# A nanobody against an Aspergillus PARP-type domain

The nanobody covers an acidic surface of short helices and loops on a PARP-type domain-containing protein from Aspergillus, along with the target's N-terminus. All structures and binding effects here are computed from modelled interfaces, not measured.

Target: MPSYRLEQASTGRAGCQNKECKDEKVKIAKGELRLGTWVDTERIQAFFWRHWGCVTPRIIASLNENLGDDDEKDYEQLDGFEDLTPENQEKVKKALEQGHVDDKEWKGDIEMNRPGKNGFRKRGSKKKTAAAEVCLTITTM

Starting nanobody: EVQLVESGGGLVQTGDSLRLSCAASGSLDEYPIMAWFRQAPGKQRELVARVSRKDRAKYADFAKVRFTISRDTAKQTVYLQMSSLRPEDTAVYYCAVVHKMRPYWGQGTQVTVSS

Predicted structure:
């Protein structure tokens, strides 16, 4: 089972683990909403971060699975949620309720930002330019 | 801190039944998800079964017919009832709970199924 954590980034030094962001060496800006996944190998024990707009519907489904099946979602089970700004808390709640991040936050092809999809790009679609955008990915779906 | 202690493992023969127990240090109702995993030598740890605090269970395909996950909130205990055991069920069985998006693991209990 993966471990997750939500934060507003404390520095601008962490990279995003989305493939396009990693290839372009895009950093997550200080104060930006990000999702961490805990990596625990013999050599690495650290959170690996993604911009909120790089959180795919598959990842949102995984977060929802870890919340169980309560009638009302227990958002306090989301590690770091209590420390988010009210605005970011609402972004997270909306994403969990609808099954994907808001289309205006999403950095991939809109068609890929729906429940059941995984990845950023339809096969053969063009990538967005990197500097003003937080995350790009190549999907092999 | 969540503490989990598995028990009930052992050496059994093909076709036997075995019930594993997992005692939790706190209330089971604090954990959205409780689960059993297993790890055979040289293999990755794999989900066997999970149960929510609403008592809805999901099973891996190999476990759907032969295994039952349940919980007893009065005893703060999660069970795995295993029947029709086979040599391929030989593994260390781990109890886990999810709390604040983190899995917490017990120490594991060895189950060995002989031919």
């Amino acid at each position: 089972m993966p471990s997750y954590r939500l934060e507003q980034a404390s520095t601008g030094r962490a990279g995003c683990q989305n493939k396009e962001c990693k290839d372009e060496k895009v950093k997550i800006a200080k104060g930006e909403l990000r999702l961490g996944t805990w990596v625990d190998t013999e050599r690495i024990q650290a959170f690996f971060w993604r911009h909120w707009g790089c959180v795919t519907p598959r990842i949102i489904a995984s977060l929802n699975e870890n919340l169980g099946d309560d009638d009302e979602k227990d958002y306090e089970q989301l590690d770091g949620f209590e420390d988010l700004t009210p605005e970011n808390q609402e972004k997270v709640k909306k994403a969990l309720e609808q099954g994907h991040v808001d289309d205006k936050e999403w950095k991939g092809d809109i068609e890929m930002n729906r429940p059941g999809k995984n990845g950023f790009r339809k096969r053969g679609s063009k990538k967005k330019t990197a500097a003003a955008e937080v995350c790009l990915t190549i999907t092999t779906m | 801190e969540v503490q989990l202690v598995e028990s009930g493992g052992g050496l059994v023969q093909t076709g036997d039944s075995l019930r594993l127990s997992c005692a939790a240090s706190g209330s089971l109702d604090e954990y959205p998800i409780m689960a059993w995993f297993r790890q055979a030598p040289g293999k990755q740890r794999e989900l066997v079964a999970r149960v929510s605090r609403k008592d809805r269970a999901k099973y891996a395909d190999f476990a759907k017919v032969r295994f039952t996950i349940s919980r007893d909130t009065a005893k703060q205990t999660v069970y795995l009832q295993m029947s029709s055991l086979r040599p391929e069920d030989t593994a260390v069985y781990y109890c886990a709970v999810v709390h604040k998006m983190r899995p917490y693991w017990g120490q594991g209990t060895q189950v060995t199924v002989s031919s």

Numbering is sequential along each chain, rather than following an antibody scheme. Initially, the binder's CDR1 lies against target Leu67, Gly68 and Gln77, while CDR2 forms salt bridges with the loop from Asp69 to Asp74. In CDR3, Met101 makes backbone hydrogen bonds with target Tyr4 and Gln77.

Each round makes one replacement in the running best, beginning with this nanobody.

## Round 1: Ile33Leu

Q: Does Ile33Leu enhance predicted binding?

A: Yes, and it becomes the running best. In CDR1, Ile33 rests against target Gly68, whereas Leu33 grazes Glu65, Asn66 and Gly68. Nearby, binder Arg50 gains contact with target Glu65, and Ser52 moves its hydrogen bond from Asp69 to Asp70, although Arg53 loses a salt bridge. Leucine's different branching may let the neighbouring loop settle better.

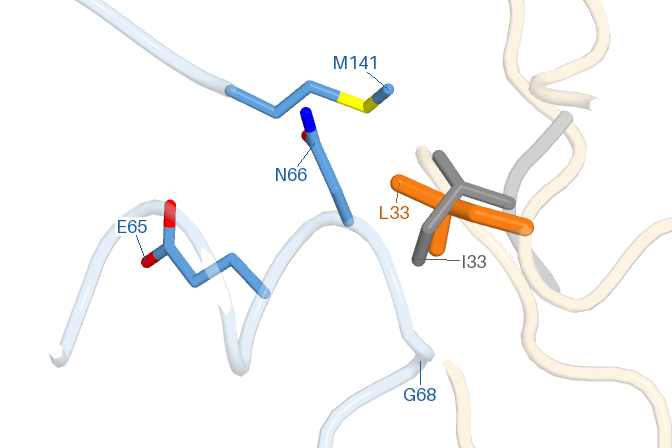
Ile33Leu, with the old side chain gray, the new one orange, and target residues including Glu65, Asn66 and Gly68 blue. In every panel, a dashed line is a polar contact in that particular model; some don't hold up in repeat predictions, and the text doesn't count them.

## Round 2: Ala96Glu

Q: How does Ala96Glu alter the modelled interaction?

A: It is greatly diminished, so Ala96 stays. Either residue, at the base of CDR3, only brushes target Met1. With glutamate, however, binder Phe37, Pro103 and Trp105 all lose their packing against Met1, while Leu33 gains some. A charged group probably disrupts this hydrophobic cluster.

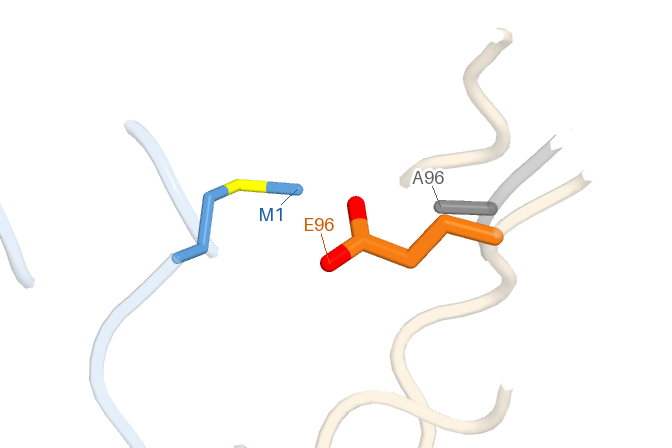
Ala96Glu beside target Met1.

## Round 3: His99Leu

Q: What impact does His99Leu have on predicted binding strength?

A: It decreases, and His99 is kept. Both CDR3 side chains have only marginal contact with target Gln77. Elsewhere, binder Glu30 loses its backbone hydrogen bond to Gln77, and Arg53 its packing against Asp74, suggesting that histidine helps position the surrounding loops.

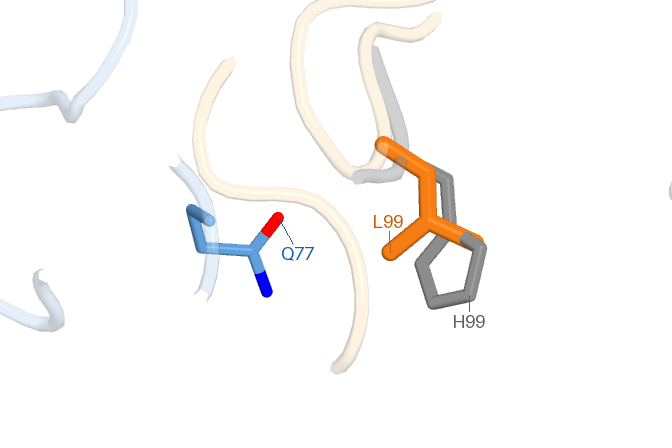
His99Leu near target Gln77, with the old binder laid onto the new pose.

## Round 4: Arg56Leu

Q: Is Arg56Leu expected to enhance binding?

A: Yes, and it joins Leu33 in the running best. By now Arg56, in CDR2, forms a salt bridge with target Asp71. Leucine gives that up and packs against Asp69, while binder Leu33 settles against Gly68. Exposed salt bridges often contribute little, so a closer fit may outweigh the lost charge.

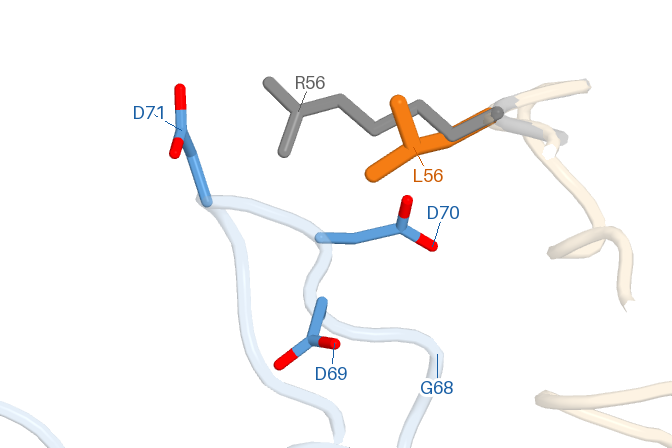
Arg56Leu beside the target loop from Gly68 to Asp71.

## Round 5: Leu56Tyr

Q: How does Leu56Tyr change the predicted interaction?

A: It is diminished, so Leu56 remains. Leucine's packing against target Asp69 gives way to glancing contacts with Gly68, Asp69 and Asp70. The broad, rigid ring seems to fit this loop less snugly.

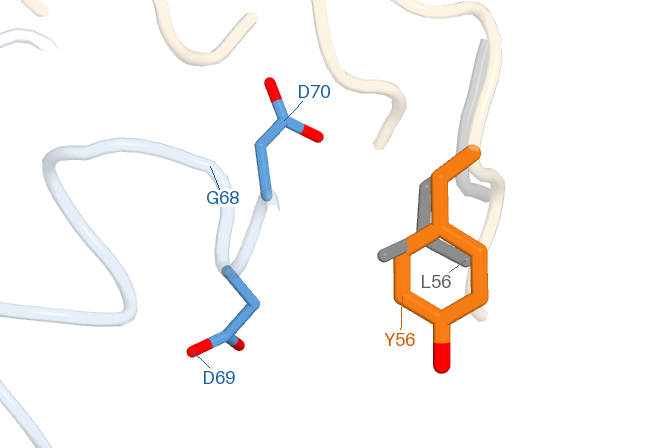
Leu56Tyr with target Gly68, Asp69 and Asp70.

## Round 6: Lys100Arg

Q: What does Lys100Arg do to computed binding strength?

A: It is essentially unaffected, and Lys100 stays. This CDR3 lysine hydrogen-bonds to the backbone of target Glu76, bonds to Gln77 through its own backbone, packs against Gln77 and Asp79, and forms a salt bridge with Glu82. Arginine keeps most of this, trading the Gln77 packing for a salt bridge with Asp79. Either long, positive side chain appears to suit.

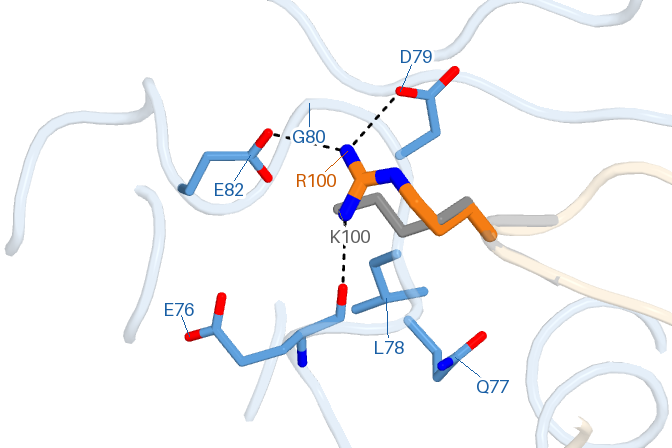
Lys100Arg among target Glu76, Gln77, Asp79 and Glu82.

## Round 7: Ser52Arg

Q: Does Ser52Arg strengthen modelled binding?

A: No, it reduces binding sharply and is discarded. Ser52, in CDR2, sits against target Gly68 and hydrogen-bonds to Asp70. The arginine variant cannot be placed reliably, so its contacts are unknown. Despite the acidic surroundings, there is probably too little room for it.

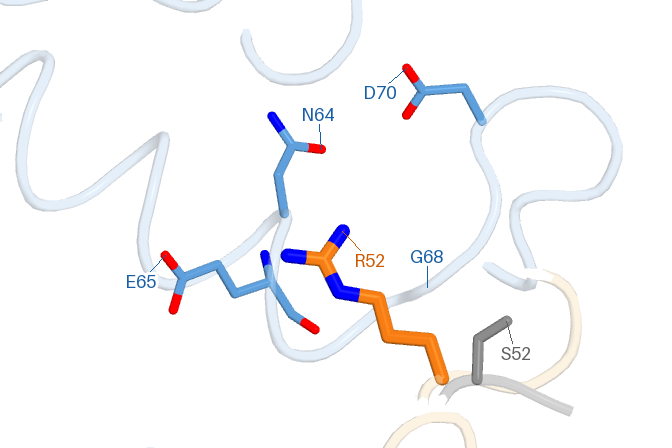
Ser52Arg near target Asn64, Glu65, Gly68 and Asp70.

## Round 8: Arg53Gly

Q: How is Arg53Gly predicted to alter the interaction?

A: The interaction is diminished, and Arg53 is retained. This CDR2 arginine both packs against target Asp74 and pairs with its charge; glycine merely skims Asp70. Binder Met101 gains packing against Gln77, apparently too little to compensate.

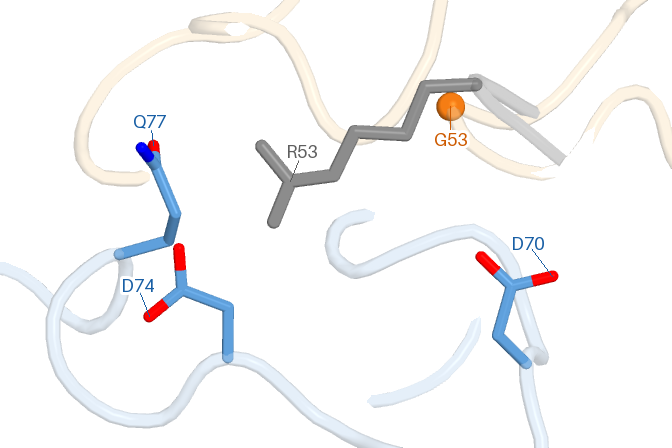
Arg53Gly with target Asp70, Asp74 and Gln77.

## Round 9: Glu30Ser

Q: What is the expected impact of Glu30Ser on binding strength?

A: There is little change, so Glu30 stays. Its backbone hydrogen bond from CDR1 to target Gln77 fades to a faint contact with serine. Neither that bond nor the negative charge seems to matter much alone.

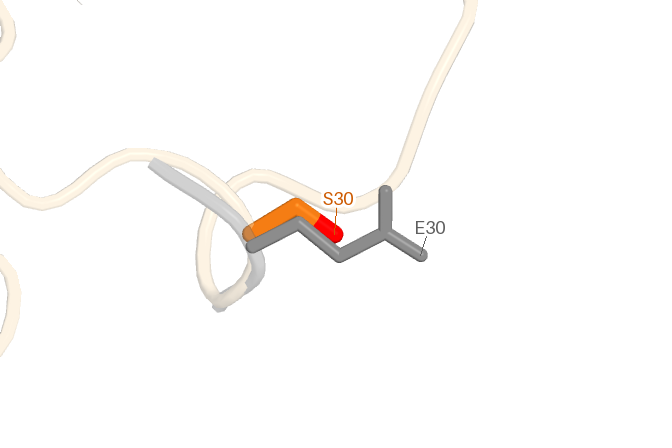
Glu30Ser, with no target residue close enough to be drawn.

## Round 10: Lys100Tyr

Q: Does Lys100Tyr improve predicted binding?

A: No, binding falls steeply, and Lys100 is kept. The variant has no dependable pose. Tyrosine cannot reproduce lysine's salt bridge with target Glu82, and its ring may fit poorly between Gln77 and Asp79.

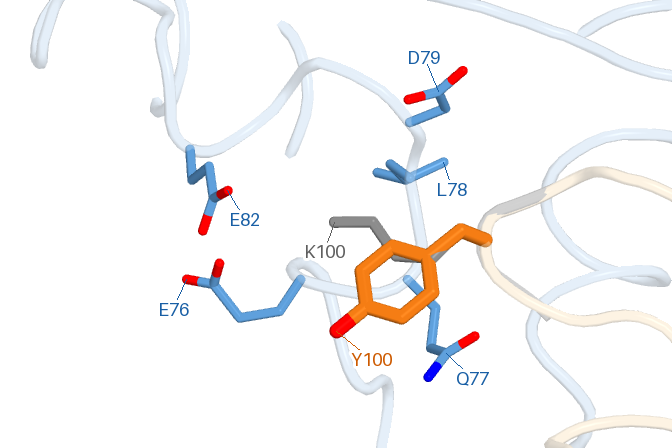
Lys100Tyr beside target Glu76 to Asp79 and Glu82.

## Round 11: Pro32Lys

Q: How does Pro32Lys affect the computed interaction?

A: It is greatly diminished, so Pro32 remains. Proline packs against target Leu67 and Gln77, whereas the lysine variant's placement is uncertain. The compact ring probably both stiffens CDR1 and suits the nonpolar Leu67, roles that a flexible, charged chain would fill badly.

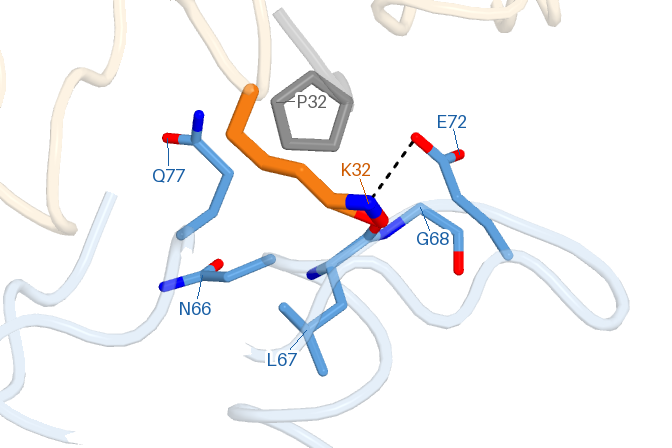
Pro32Lys near target Asn66, Leu67, Gly68, Glu72 and Gln77.

## Round 12: Lys100Gly

Q: What impact does Lys100Gly have on modelled binding strength?

A: It drops sharply, and the replacement is set aside. No convincing binding arrangement emerges. Glycine removes the side chain that reaches target Glu76, Asp79 and Glu82, and may loosen CDR3. Since it adds no bulk, crowding alone is unlikely to explain this position's sensitivity.

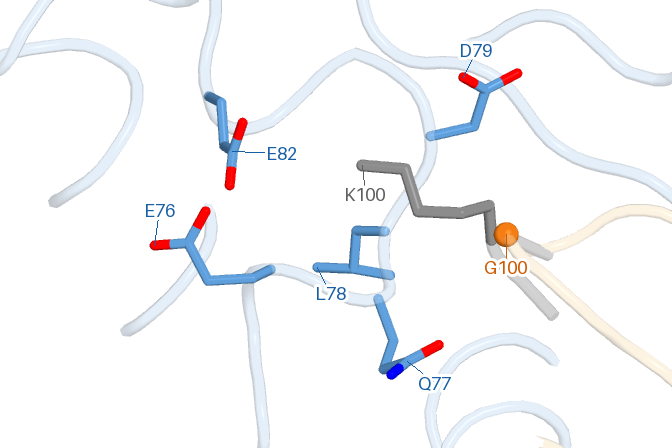
Lys100Gly with target Glu76 to Asp79 and Glu82.

## Round 13: Lys100Ile

Q: Is Lys100Ile predicted to enhance binding?

A: No, it greatly reduces binding, so Lys100 stays. Again the pose is unreliable. Isoleucine offers nonpolar bulk, but no side-chain hydrogen bond to target Glu76 or charge for Glu82. Taken with arginine, tyrosine and glycine, it points to a need for reach and positive charge.

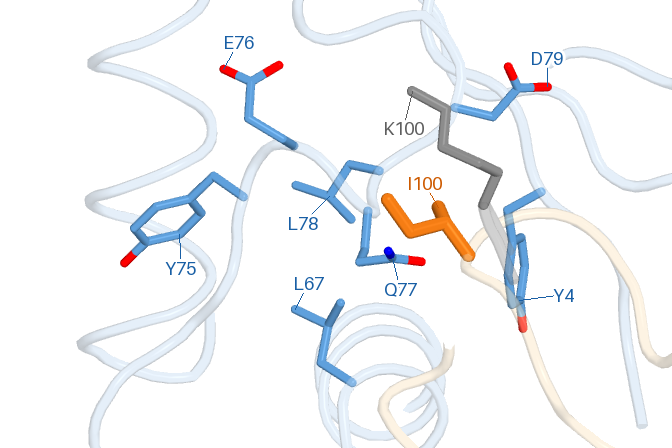
Lys100Ile, laid onto the earlier design's pose, near target Tyr4, Leu67 and Tyr75 to Asp79.

## Round 14: Glu30Asp

Q: How does Glu30Asp alter the predicted interaction?

A: It leaves the interaction about the same, and Glu30 is retained. Like serine, aspartate loses the backbone hydrogen bond and only grazes target Gln77, supporting the view that this position is peripheral.

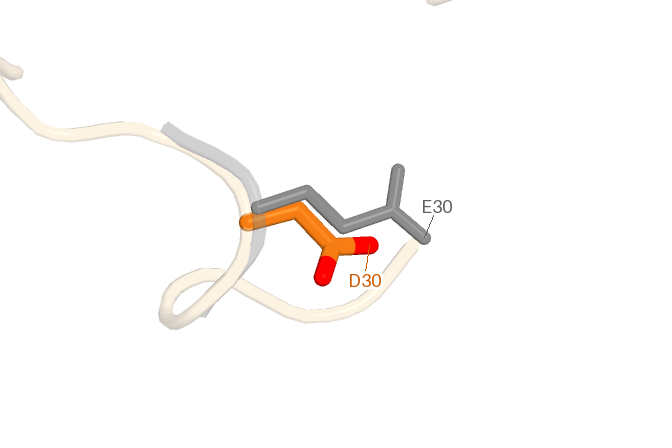
Glu30Asp, with no target residue near enough to show.

## Round 15: Arg50Lys

Q: What effect does Arg50Lys have on expected binding strength?

A: It is largely unaffected, and Arg50 stays. This CDR2 arginine packs against target Glu65 and forms salt bridges with Glu65 and Asp69, while lysine hardly reaches either. The contacts do not explain the tie, though keeping a positive charge nearby may suffice.

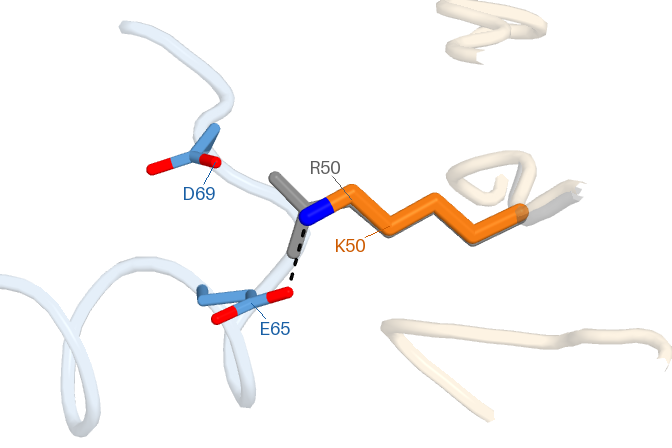
Arg50Lys beside target Glu65 and Asp69.

## Round 16: Leu33Arg

Q: Does Leu33Arg enhance computed binding?

A: No, it reduces binding severely, so Leu33 remains. Leucine now packs against target Asn66 and Gly68, while the arginine variant finds no trustworthy pose. A site that accepts isoleucine and leucine may be too confined for a long, charged side chain.

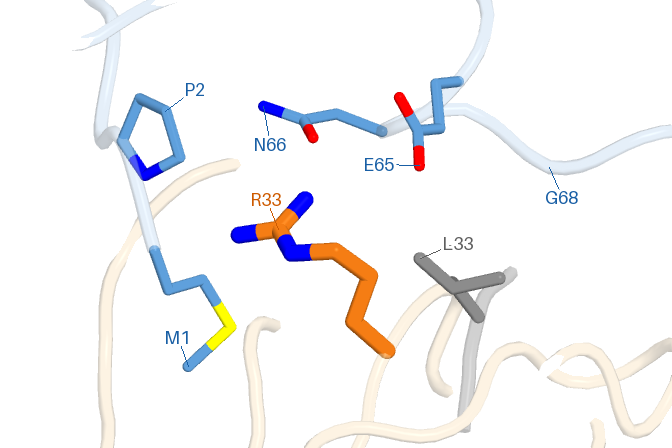
Leu33Arg among target Met1, Pro2, Glu65, Asn66 and Gly68.

## The overall best design

The best design carries Ile33Leu and Arg56Leu. It is predicted to bind far better than the starting nanobody, with a confidently modelled interface.

Final nanobody: EVQLVESGGGLVQTGDSLRLSCAASGSLDEYPLMAWFRQAPGKQRELVARVSRKDLAKYADFAKVRFTISRDTAKQTVYLQMSSLRPEDTAVYYCAVVHKMRPYWGQGTQVTVSS

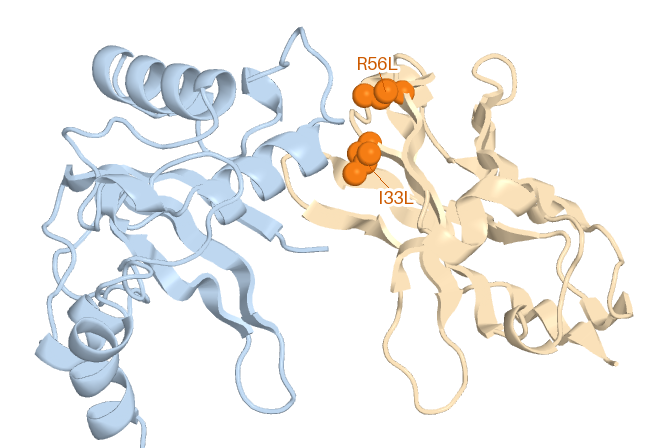
The final complex, with the target pale blue, the binder pale orange, and the Leu33 and Leu56 side chains as orange spheres.

## What this target wants from a binder

The predictions favor positive charge where it can reach the target's acidic groups: lysine or arginine at binder position 100 for Glu82, arginine at 53 for Asp74, and either at 50 near Glu65 and Asp69.

Elsewhere they favor close fit: Pro32 against target Leu67, Leu33 against Asn66 and Gly68, a small Ser52 bonding to Asp70, and Leu56 against Asp69. Binder Met101 appears to anchor CDR3 at target Tyr4 and Gln77, while Phe37, Val98, Pro103 and Trp105 surround target Met1, though none of these five is tested by replacement. Ala96 and His99 seem to help indirectly, and position 30 tolerates serine or aspartate.

The predictions argue against uncharged residues at 100, glycine at 53, glutamate at 96, leucine at 99 and tyrosine at 56. They also disfavor long, basic side chains at 32, 33 and 52: even on this acidic surface, positive charge seems to help only where it fits.